User: How can a nanobody grip a site that mixes water-avoiding side chains with charged groups and exposed backbone? The target is a META domain-containing protein from Ponticoccus.

Target: MRYLVLVAGLAVAGCGAQPETIPGLWQIETLDGEAFAARATVDLSEPGRISGKAPCNGYFGSREGTLPALDLGPIASTQMACPDLSDEGRFFERLEAMTSAVEEGGKLVLSDGAGGGMVFVPAPAE

Starting nanobody: QVQLVESGGGLVQAGDSLRLSCAASGLTARIDFVGWFRQAPGREREFVASIDMKNGYTYGTDSVKGRFAISRDNAKNTMYLQMNSLKPEDTAVYYCAAFDGPGKGALYDYWGQGTQVTVSS

Computed backbone of the complex, before any changes:
Amino acid sequence: MRYLVLVAGLAVAGCGAQPETIPGLWQIETLDGEAFAARATVDLSEPGRISGKAPCNGYFGSREGTLPALDLGPIASTQMACPDLSDEGRFFERLEAMTSAVEEGGKLVLSDGAGGGMVFVPAPAE
Amino acid sequence: QVQLVESGGGLVQAGDSLRLSCAASGLTARIDFVGWFRQAPGREREFVASIDMKNGYTYGTDSVKGRFAISRDNAKNTMYLQMNSLKPEDTAVYYCAAFDGPGKGALYDYWGQGTQVTVSS
Repeated sequence: MRYLVLVAGLAVAGCGAQPETIPGLWQIETLDGEAFAARATVDLSEPGRISGKAPCNGYFGSREGTLPALDLGPIASTQMACPDLSDEGRFFERLEAMTSAVEEGGKLVLSDGAGGGMVFVPAPAE
Repeated sequence: QVQLVESGGGLVQAGDSLRLSCAASGLTARIDFVGWFRQAPGREREFVASIDMKNGYTYGTDSVKGRFAISRDNAKNTMYLQMNSLKPEDTAVYYCAAFDGPGKGALYDYWGQGTQVTVSS
């Protein structure tokens, strides 16, 4: 009898702490279900921050909320010359639309809540 | 209108420290980041460091990480770049810049005139 009450409490206690970060550096694999040809990364390992490398430029910005909720502020780039800005523009446009970030099955999955998303795999060490 | 004026550049020896200042006027609540870029002769302009005007978080490029620190004077519209352990590779014109995120994408909108930093060996 007493431990049956504890079993009900165990189900509630499983939600003790929400992560503020997702560790590691993540390289894009797919964007909206299609392979993304250019290299790009995302780093969520610091609270309140997002950073990485877009196809040409480094980038950084702020984020609010508690994961998995993703509330991105404005994103700034390092403003270097780039021969193919179309991939970089699409990367930023889709990244800014994401509202959720979860680590799932060894991948980082960002979602826009409308069936679109970005899937990242662990970036190679360098 | 936003105006940015850099100061504090000069000629120093390798290993020395130098503090750059960026005096800003006309900043609005829409300015998201203020930062520093640099350009050496014959090279492309490169990002150095930036501060988020909303939450005070700082960002810095790897080559200056641990040596340069950006800060803001809360009482004034002045941003600083403290440069320690200077190397000849740090020789460049240093520009202050401000980013107005809404409607501009990922590019910095306002730029100062620049201040020269020269580090001799």

Reply: It has to cover nonpolar surface while finding partners for the polar groups it buries. Every structure and outcome here is computed, and none is confirmed by experiment. Numbering runs sequentially along each chain, without an antibody scheme.

User: Binder F33 in CDR1 rests on target F60, P74 and A76, while F99 in CDR3 grazes target P74 and I75. What do F33G and F99V do?

Reply: They bring a large predicted loss against the start, and the variant has no reliable placement. Removing the F33 ring probably uncovers the nonpolar patch, though F99V may contribute.

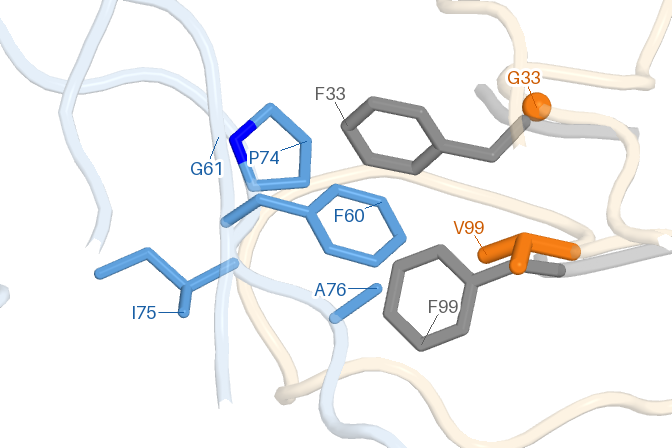
F33G and F99V are overlaid on the earlier pose near target F60, P74 and A76, with old side chains gray, new ones orange and target residues blue. Each close-up shows one of several predicted models, with close polar atoms joined by dashes; the text counts only contacts that most of the models share.

User: What about D32L and D52K? Binder D32 touches target P74, and D52 in CDR2 just reaches target S62.

Reply: The pair is predicted to be very damaging. With no dependable pose, there are no contacts to explain why.

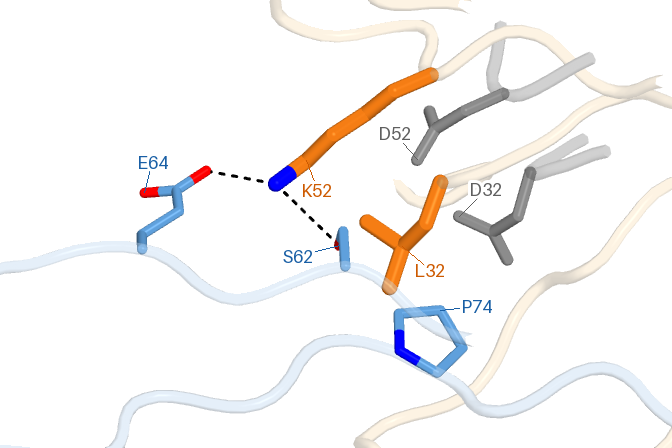
D52K and D32L appear with target S62, E64 and P74.

User: Binder Y59 lies against target F60 and hydrogen-bonds to the target G61 backbone, while Y108 touches target A76. How do Y59F and Y108D fare?

Reply: They give a predicted loss, and the placement is uncertain. Deleting the bonding hydroxyl or putting a charge by nonpolar surface could each be responsible.

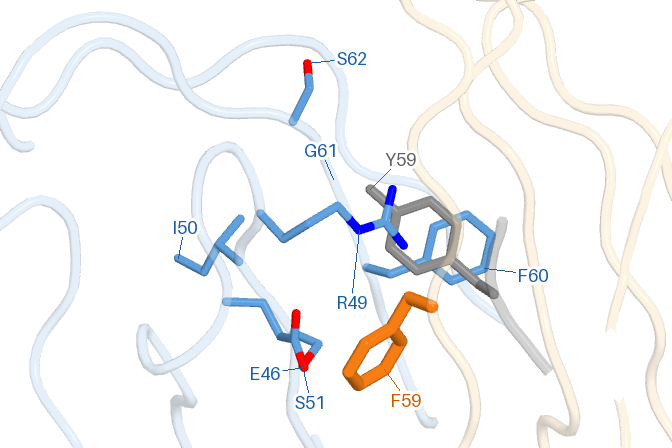
Y59F is shown beside target R49, F60 and G61.

User: Binder A106 touches target A76, S77 and F92, with backbone hydrogen bonds to S77. What if A106R accompanies Y108F, beside target A76?

Reply: That is a large predicted gain, and the variant becomes the running best. R106 keeps the backbone pairing with target S77, lies along I75 and F92, and forms a salt bridge with E96. Binder F108 meets target F60. Arginine plausibly fits because its long stem covers nonpolar surface while its tip reaches an acid, but the two edits share the credit.

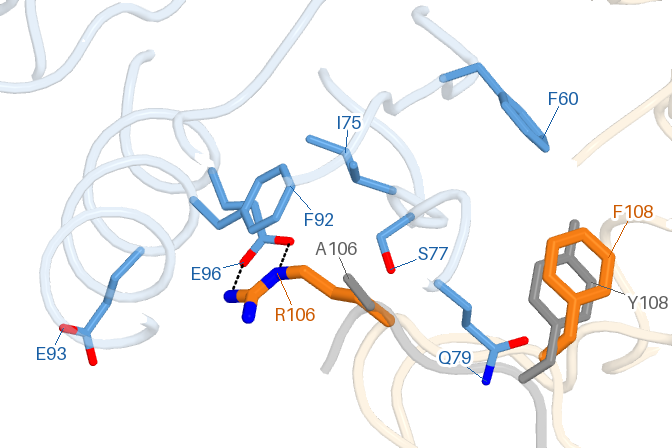
A106R and Y108F appear among target F60, I75, S77, F92 and E96.

User: Binder F99 now sits on target P74, I75 and A76, and F108 on target F60. What follows from F99Y and F108R?

Reply: A large predicted loss follows. The nanobody sits differently, with Y99 bonding to the backbone of target G113 and touching A114 and G115, while R108 finds no lasting partner. Added polarity may disfavor the original patch.

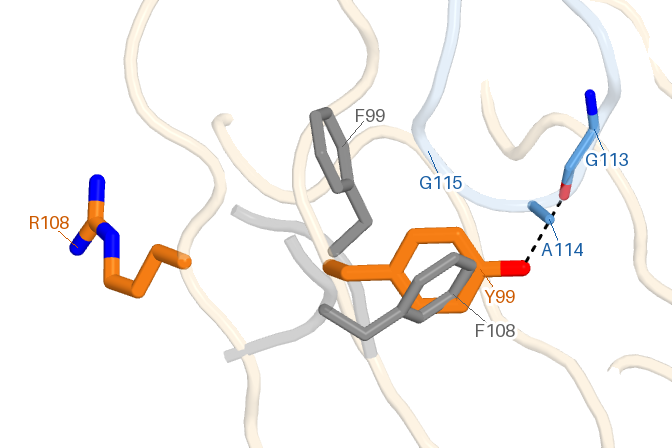
F99Y and F108R appear with target G113, A114 and G115, the earlier binder overlaid on the variant's pose.

User: Binder P102 and G105 in CDR3 make no consistent target contact. Do P102A and G105T matter?

Reply: They are predicted to be advantageous, and both are carried forward. Neither new residue holds a steady contact, so the interface offers no direct explanation. A change in the loop's shape or flexibility is possible.

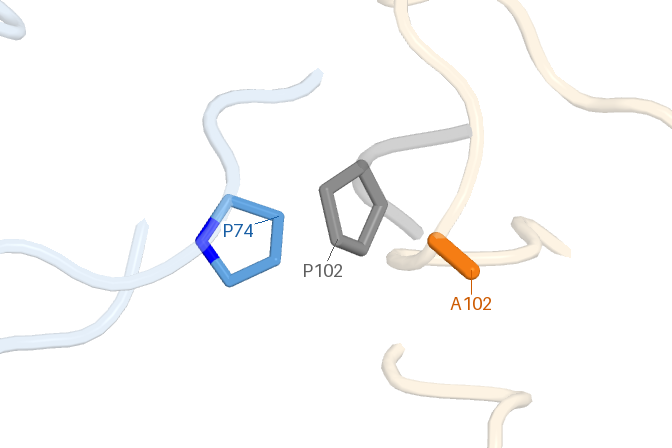
P102A is shown with target P74.

User: And Y59K with F99Y? Binder Y59 contacts target R49, F60 and the G61 backbone, and F99 still covers target P74 through A76.

Reply: The predicted loss is large. K59 retains only target F60, while Y99 gives up target P74 and bonds to the I75 backbone. That new bond apparently cannot offset what is lost.

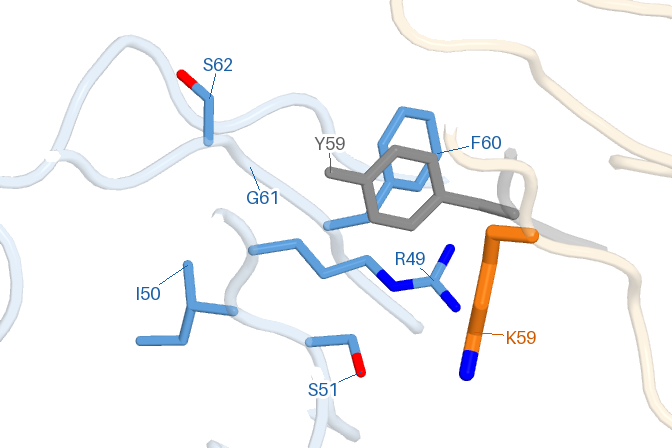
Y59K appears beside target R49, F60 and G61.

User: Binder Y57 leans on target P47 and G48, and F108 on target F60. How about Y57S and F108N?

Reply: These are predicted to be very damaging. Neither replacement keeps a stable contact, and the pose shifts. Binder R106 gains a salt bridge to target E88, but binder T58 loses its bond to target R49. The two rings may help set the nanobody's orientation.

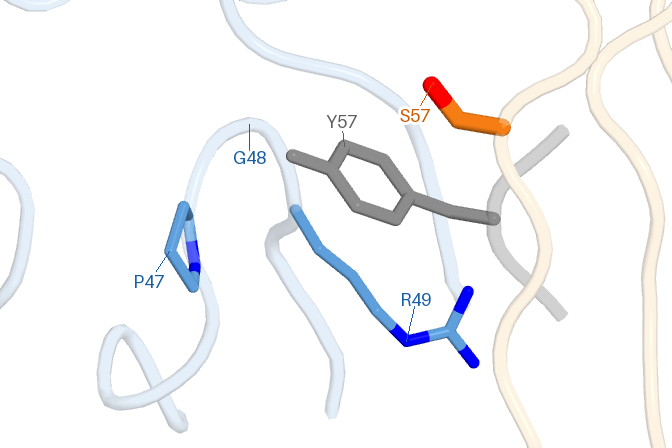
Y57S is drawn with target P47, G48 and R49.

User: Binder L107 touches target Q79. What happens with L107Y plus F99Y, over target P74 through A76?

Reply: The result is a large predicted loss. Y107 adds contacts with target S77 and M80, and Y99 bonds to the target I75 backbone, but binder R106 loses a bond to target S77. Every variant with F99Y fares badly, suggesting that the hydroxyl is unwelcome, although it never appears alone.

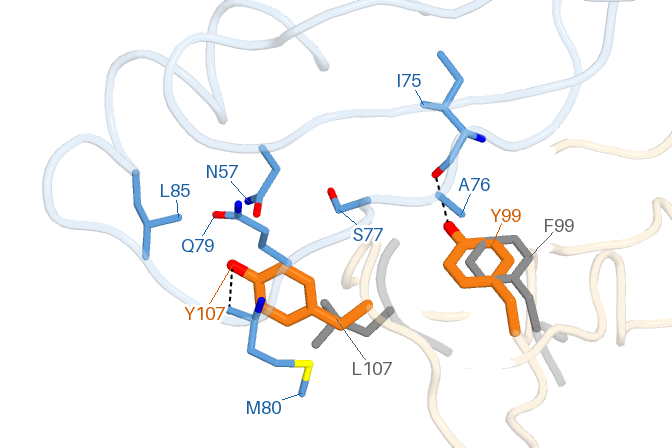
L107Y and F99Y appear with target I75, A76, S77, Q79 and M80.

User: What of D52L and Y59L, where binder D52 skims target S62 and Y59 engages target R49, F60 and G61?

Reply: They are predicted to be damaging. L52 settles against target S62, while L59 keeps only target F60. Leucine cannot replace tyrosine's hydrogen bond, which may outweigh the added contact.

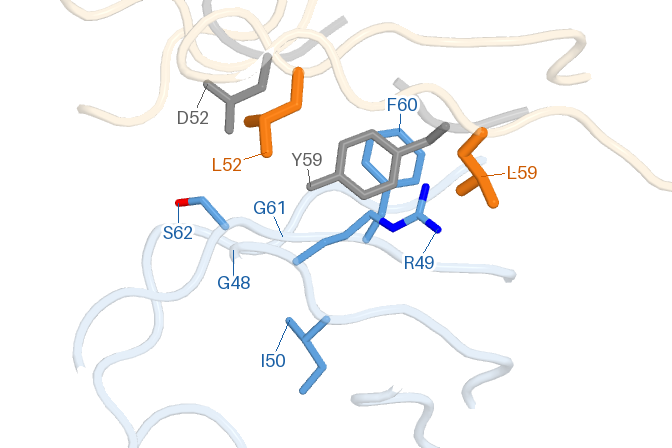
Y59L and D52L are shown near target R49, F60, G61 and S62.

User: Binder D32 touches target P74, D52 skims target S62, and F99 covers target P74 through A76. What do D32A, D52E and F99L do?

Reply: Together they yield a predicted gain and join the running best. A32 keeps target P74, and L99 touches only target A76. E52 hydrogen-bonds to target S62, as does binder N55. Glutamate's extra carbon may supply the reach that aspartate lacks, but no edit is isolated.

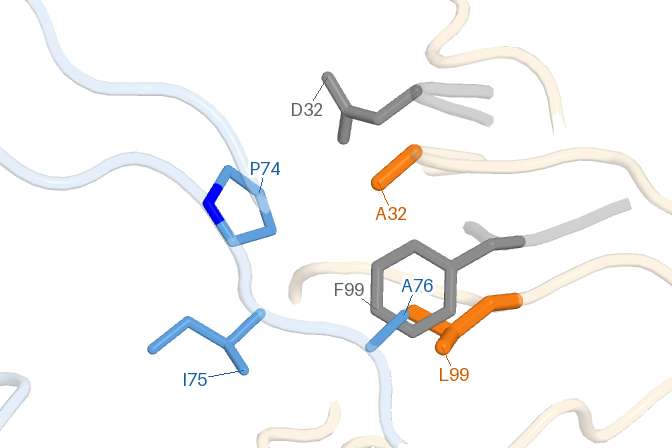
F99L and D32A appear beside target P74, I75 and A76.

User: How about Y59I, R106L and L107Q? Binder Y59 engages target F60 and G61, R106 spans target I75, S77, F92 and E96, and L107 touches target Q79.

Reply: This variant shows a predicted loss. L106 preserves the nonpolar contacts and backbone bonds, and Q107 still meets target Q79. The salt bridge to target E96 and the bond to target G61 vanish, which likely explains the cost.

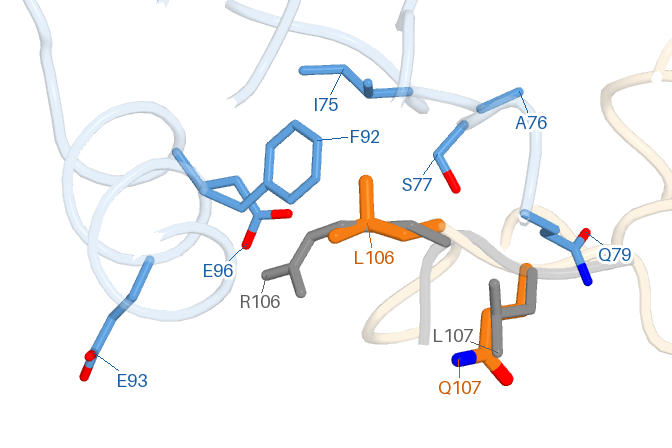
R106L and L107Q are drawn with target I75, S77, Q79, F92 and E96.

User: With binder A32 on target P74 and Y59 on target F60 and G61, what comes of A32V and Y59G?

Reply: A large loss is predicted. V32 still touches target P74, whereas G59 has no lasting contact, so the missing tyrosine is the likelier cause.

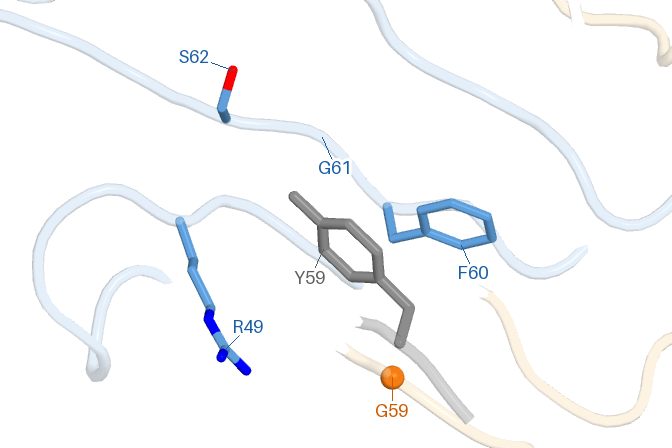
Y59G is shown with target R49, F60, G61 and S62.

User: Binder F33 covers target F60, P74 and A76, and N55 bonds to target S62. What about F33D and N55Q?

Reply: They are predicted to be very damaging. D33 forms a salt bridge with target R49, and Q55 only brushes target R63 and E64. Binder E52 and Y59 also lose their hydrogen bonds. An ion pair seems a poor substitute for covering the nonpolar patch.

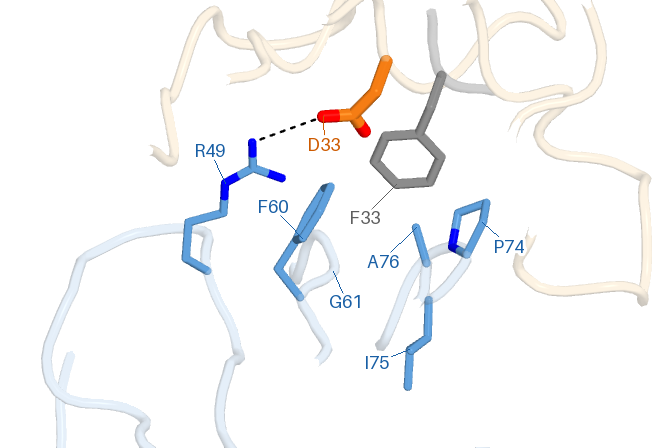
F33D appears among target R49, F60, P74 and A76.

User: And Y57H with L99F? Binder Y57 lies across target G48, R49 and S62, and L99 touches target A76.

Reply: The combination gives a predicted loss. H57 keeps target G48 and R49 but lets go of S62, as does binder N55. F99 adds target I75 while binder F33 leaves target P74. Either the smaller ring at 57 or the bulk at 99 could unsettle its neighbors.

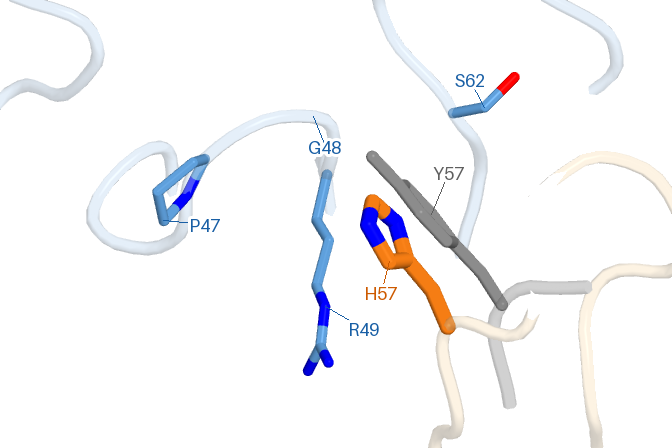
Y57H is drawn beside target G48, R49 and S62.

User: What do F33M and R106Y do, given binder F33 on target F60, P74 and A76, and R106 on target I75, S77, F92 and E96?

Reply: They are predicted to be damaging. M33 misses target P74. Y106 touches target F92 and pairs with the I75 and S77 backbone, but the salt bridge is gone, even though binder T105 now bonds to target E96. Reduced coverage and the lost charge may both matter.

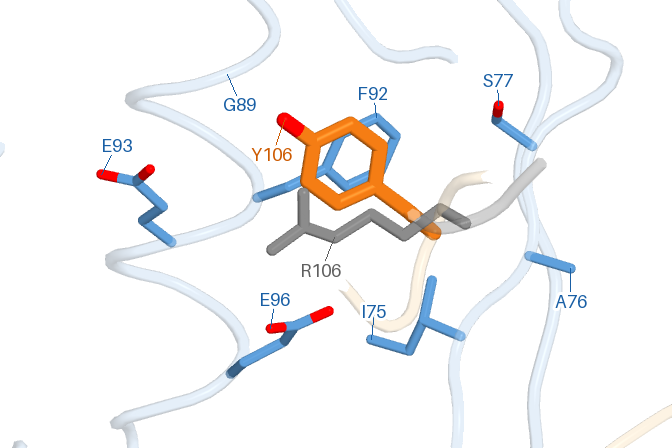
R106Y appears with target I75, S77, F92 and E96.

User: Binder S50 touches target F60, K54 grazes target E64, and N55 bonds to target S62. How do S50Y, K54N and N55T fare?

Reply: They produce a predicted loss. Y50 still meets target F60, N54 has no steady partner, and T55 scarcely reaches target R49. Binder E52 gains a salt bridge to that arginine, while binder T58 loses its backbone bond to it. The bulky tyrosine may displace CDR2, though losing the N55 bond could also count.

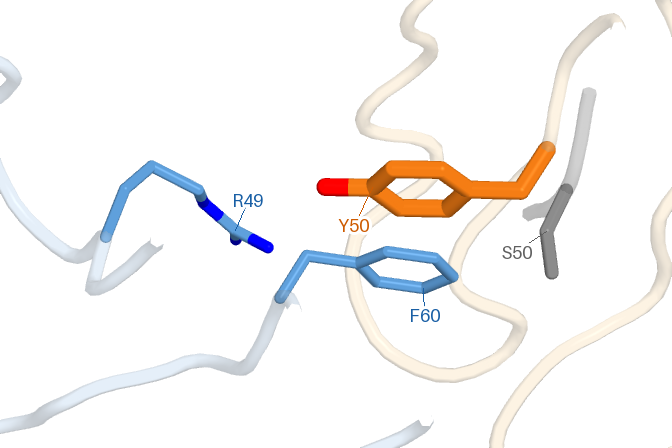
S50Y is shown beside target R49 and F60.

User: Which design is best overall, and what does this target want?

Reply: The best carries D32A, D52E, F99L, P102A, G105T, A106R and Y108F, a large predicted gain over the start with a confidently modelled interface.

Final nanobody: QVQLVESGGGLVQAGDSLRLSCAASGLTARIAFVGWFRQAPGREREFVASIEMKNGYTYGTDSVKGRFAISRDNAKNTMYLQMNSLKPEDTAVYYCAALDGAGKTRLFDYWGQGTQVTVSS

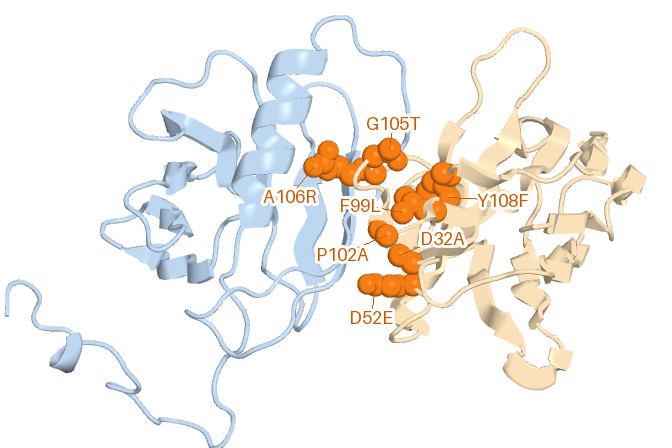
The final complex shows the target in pale blue and the binder in pale orange, with side chains that differ from the start as orange spheres.

The predictions favor nonpolar cover for target F60, P74 and A76, centered on binder F33 and supported by F47, a small A32, L99 and F108. In CDR2 they favor tyrosines at 57 and 59, the latter bonding to the target G61 backbone, with E52 and N55 reaching target S62. At binder 106 they favor arginine, which combines backbone pairing with target S77, contact with I75 and F92, and a salt bridge to E96.

They disfavor variants that replace the aromatic residues at binder 33, 57 or 59, put tyrosine at 99, place a charged or small polar residue at 108, or remove the charge at 106. Because the edits come in groups, each positional preference remains an inference.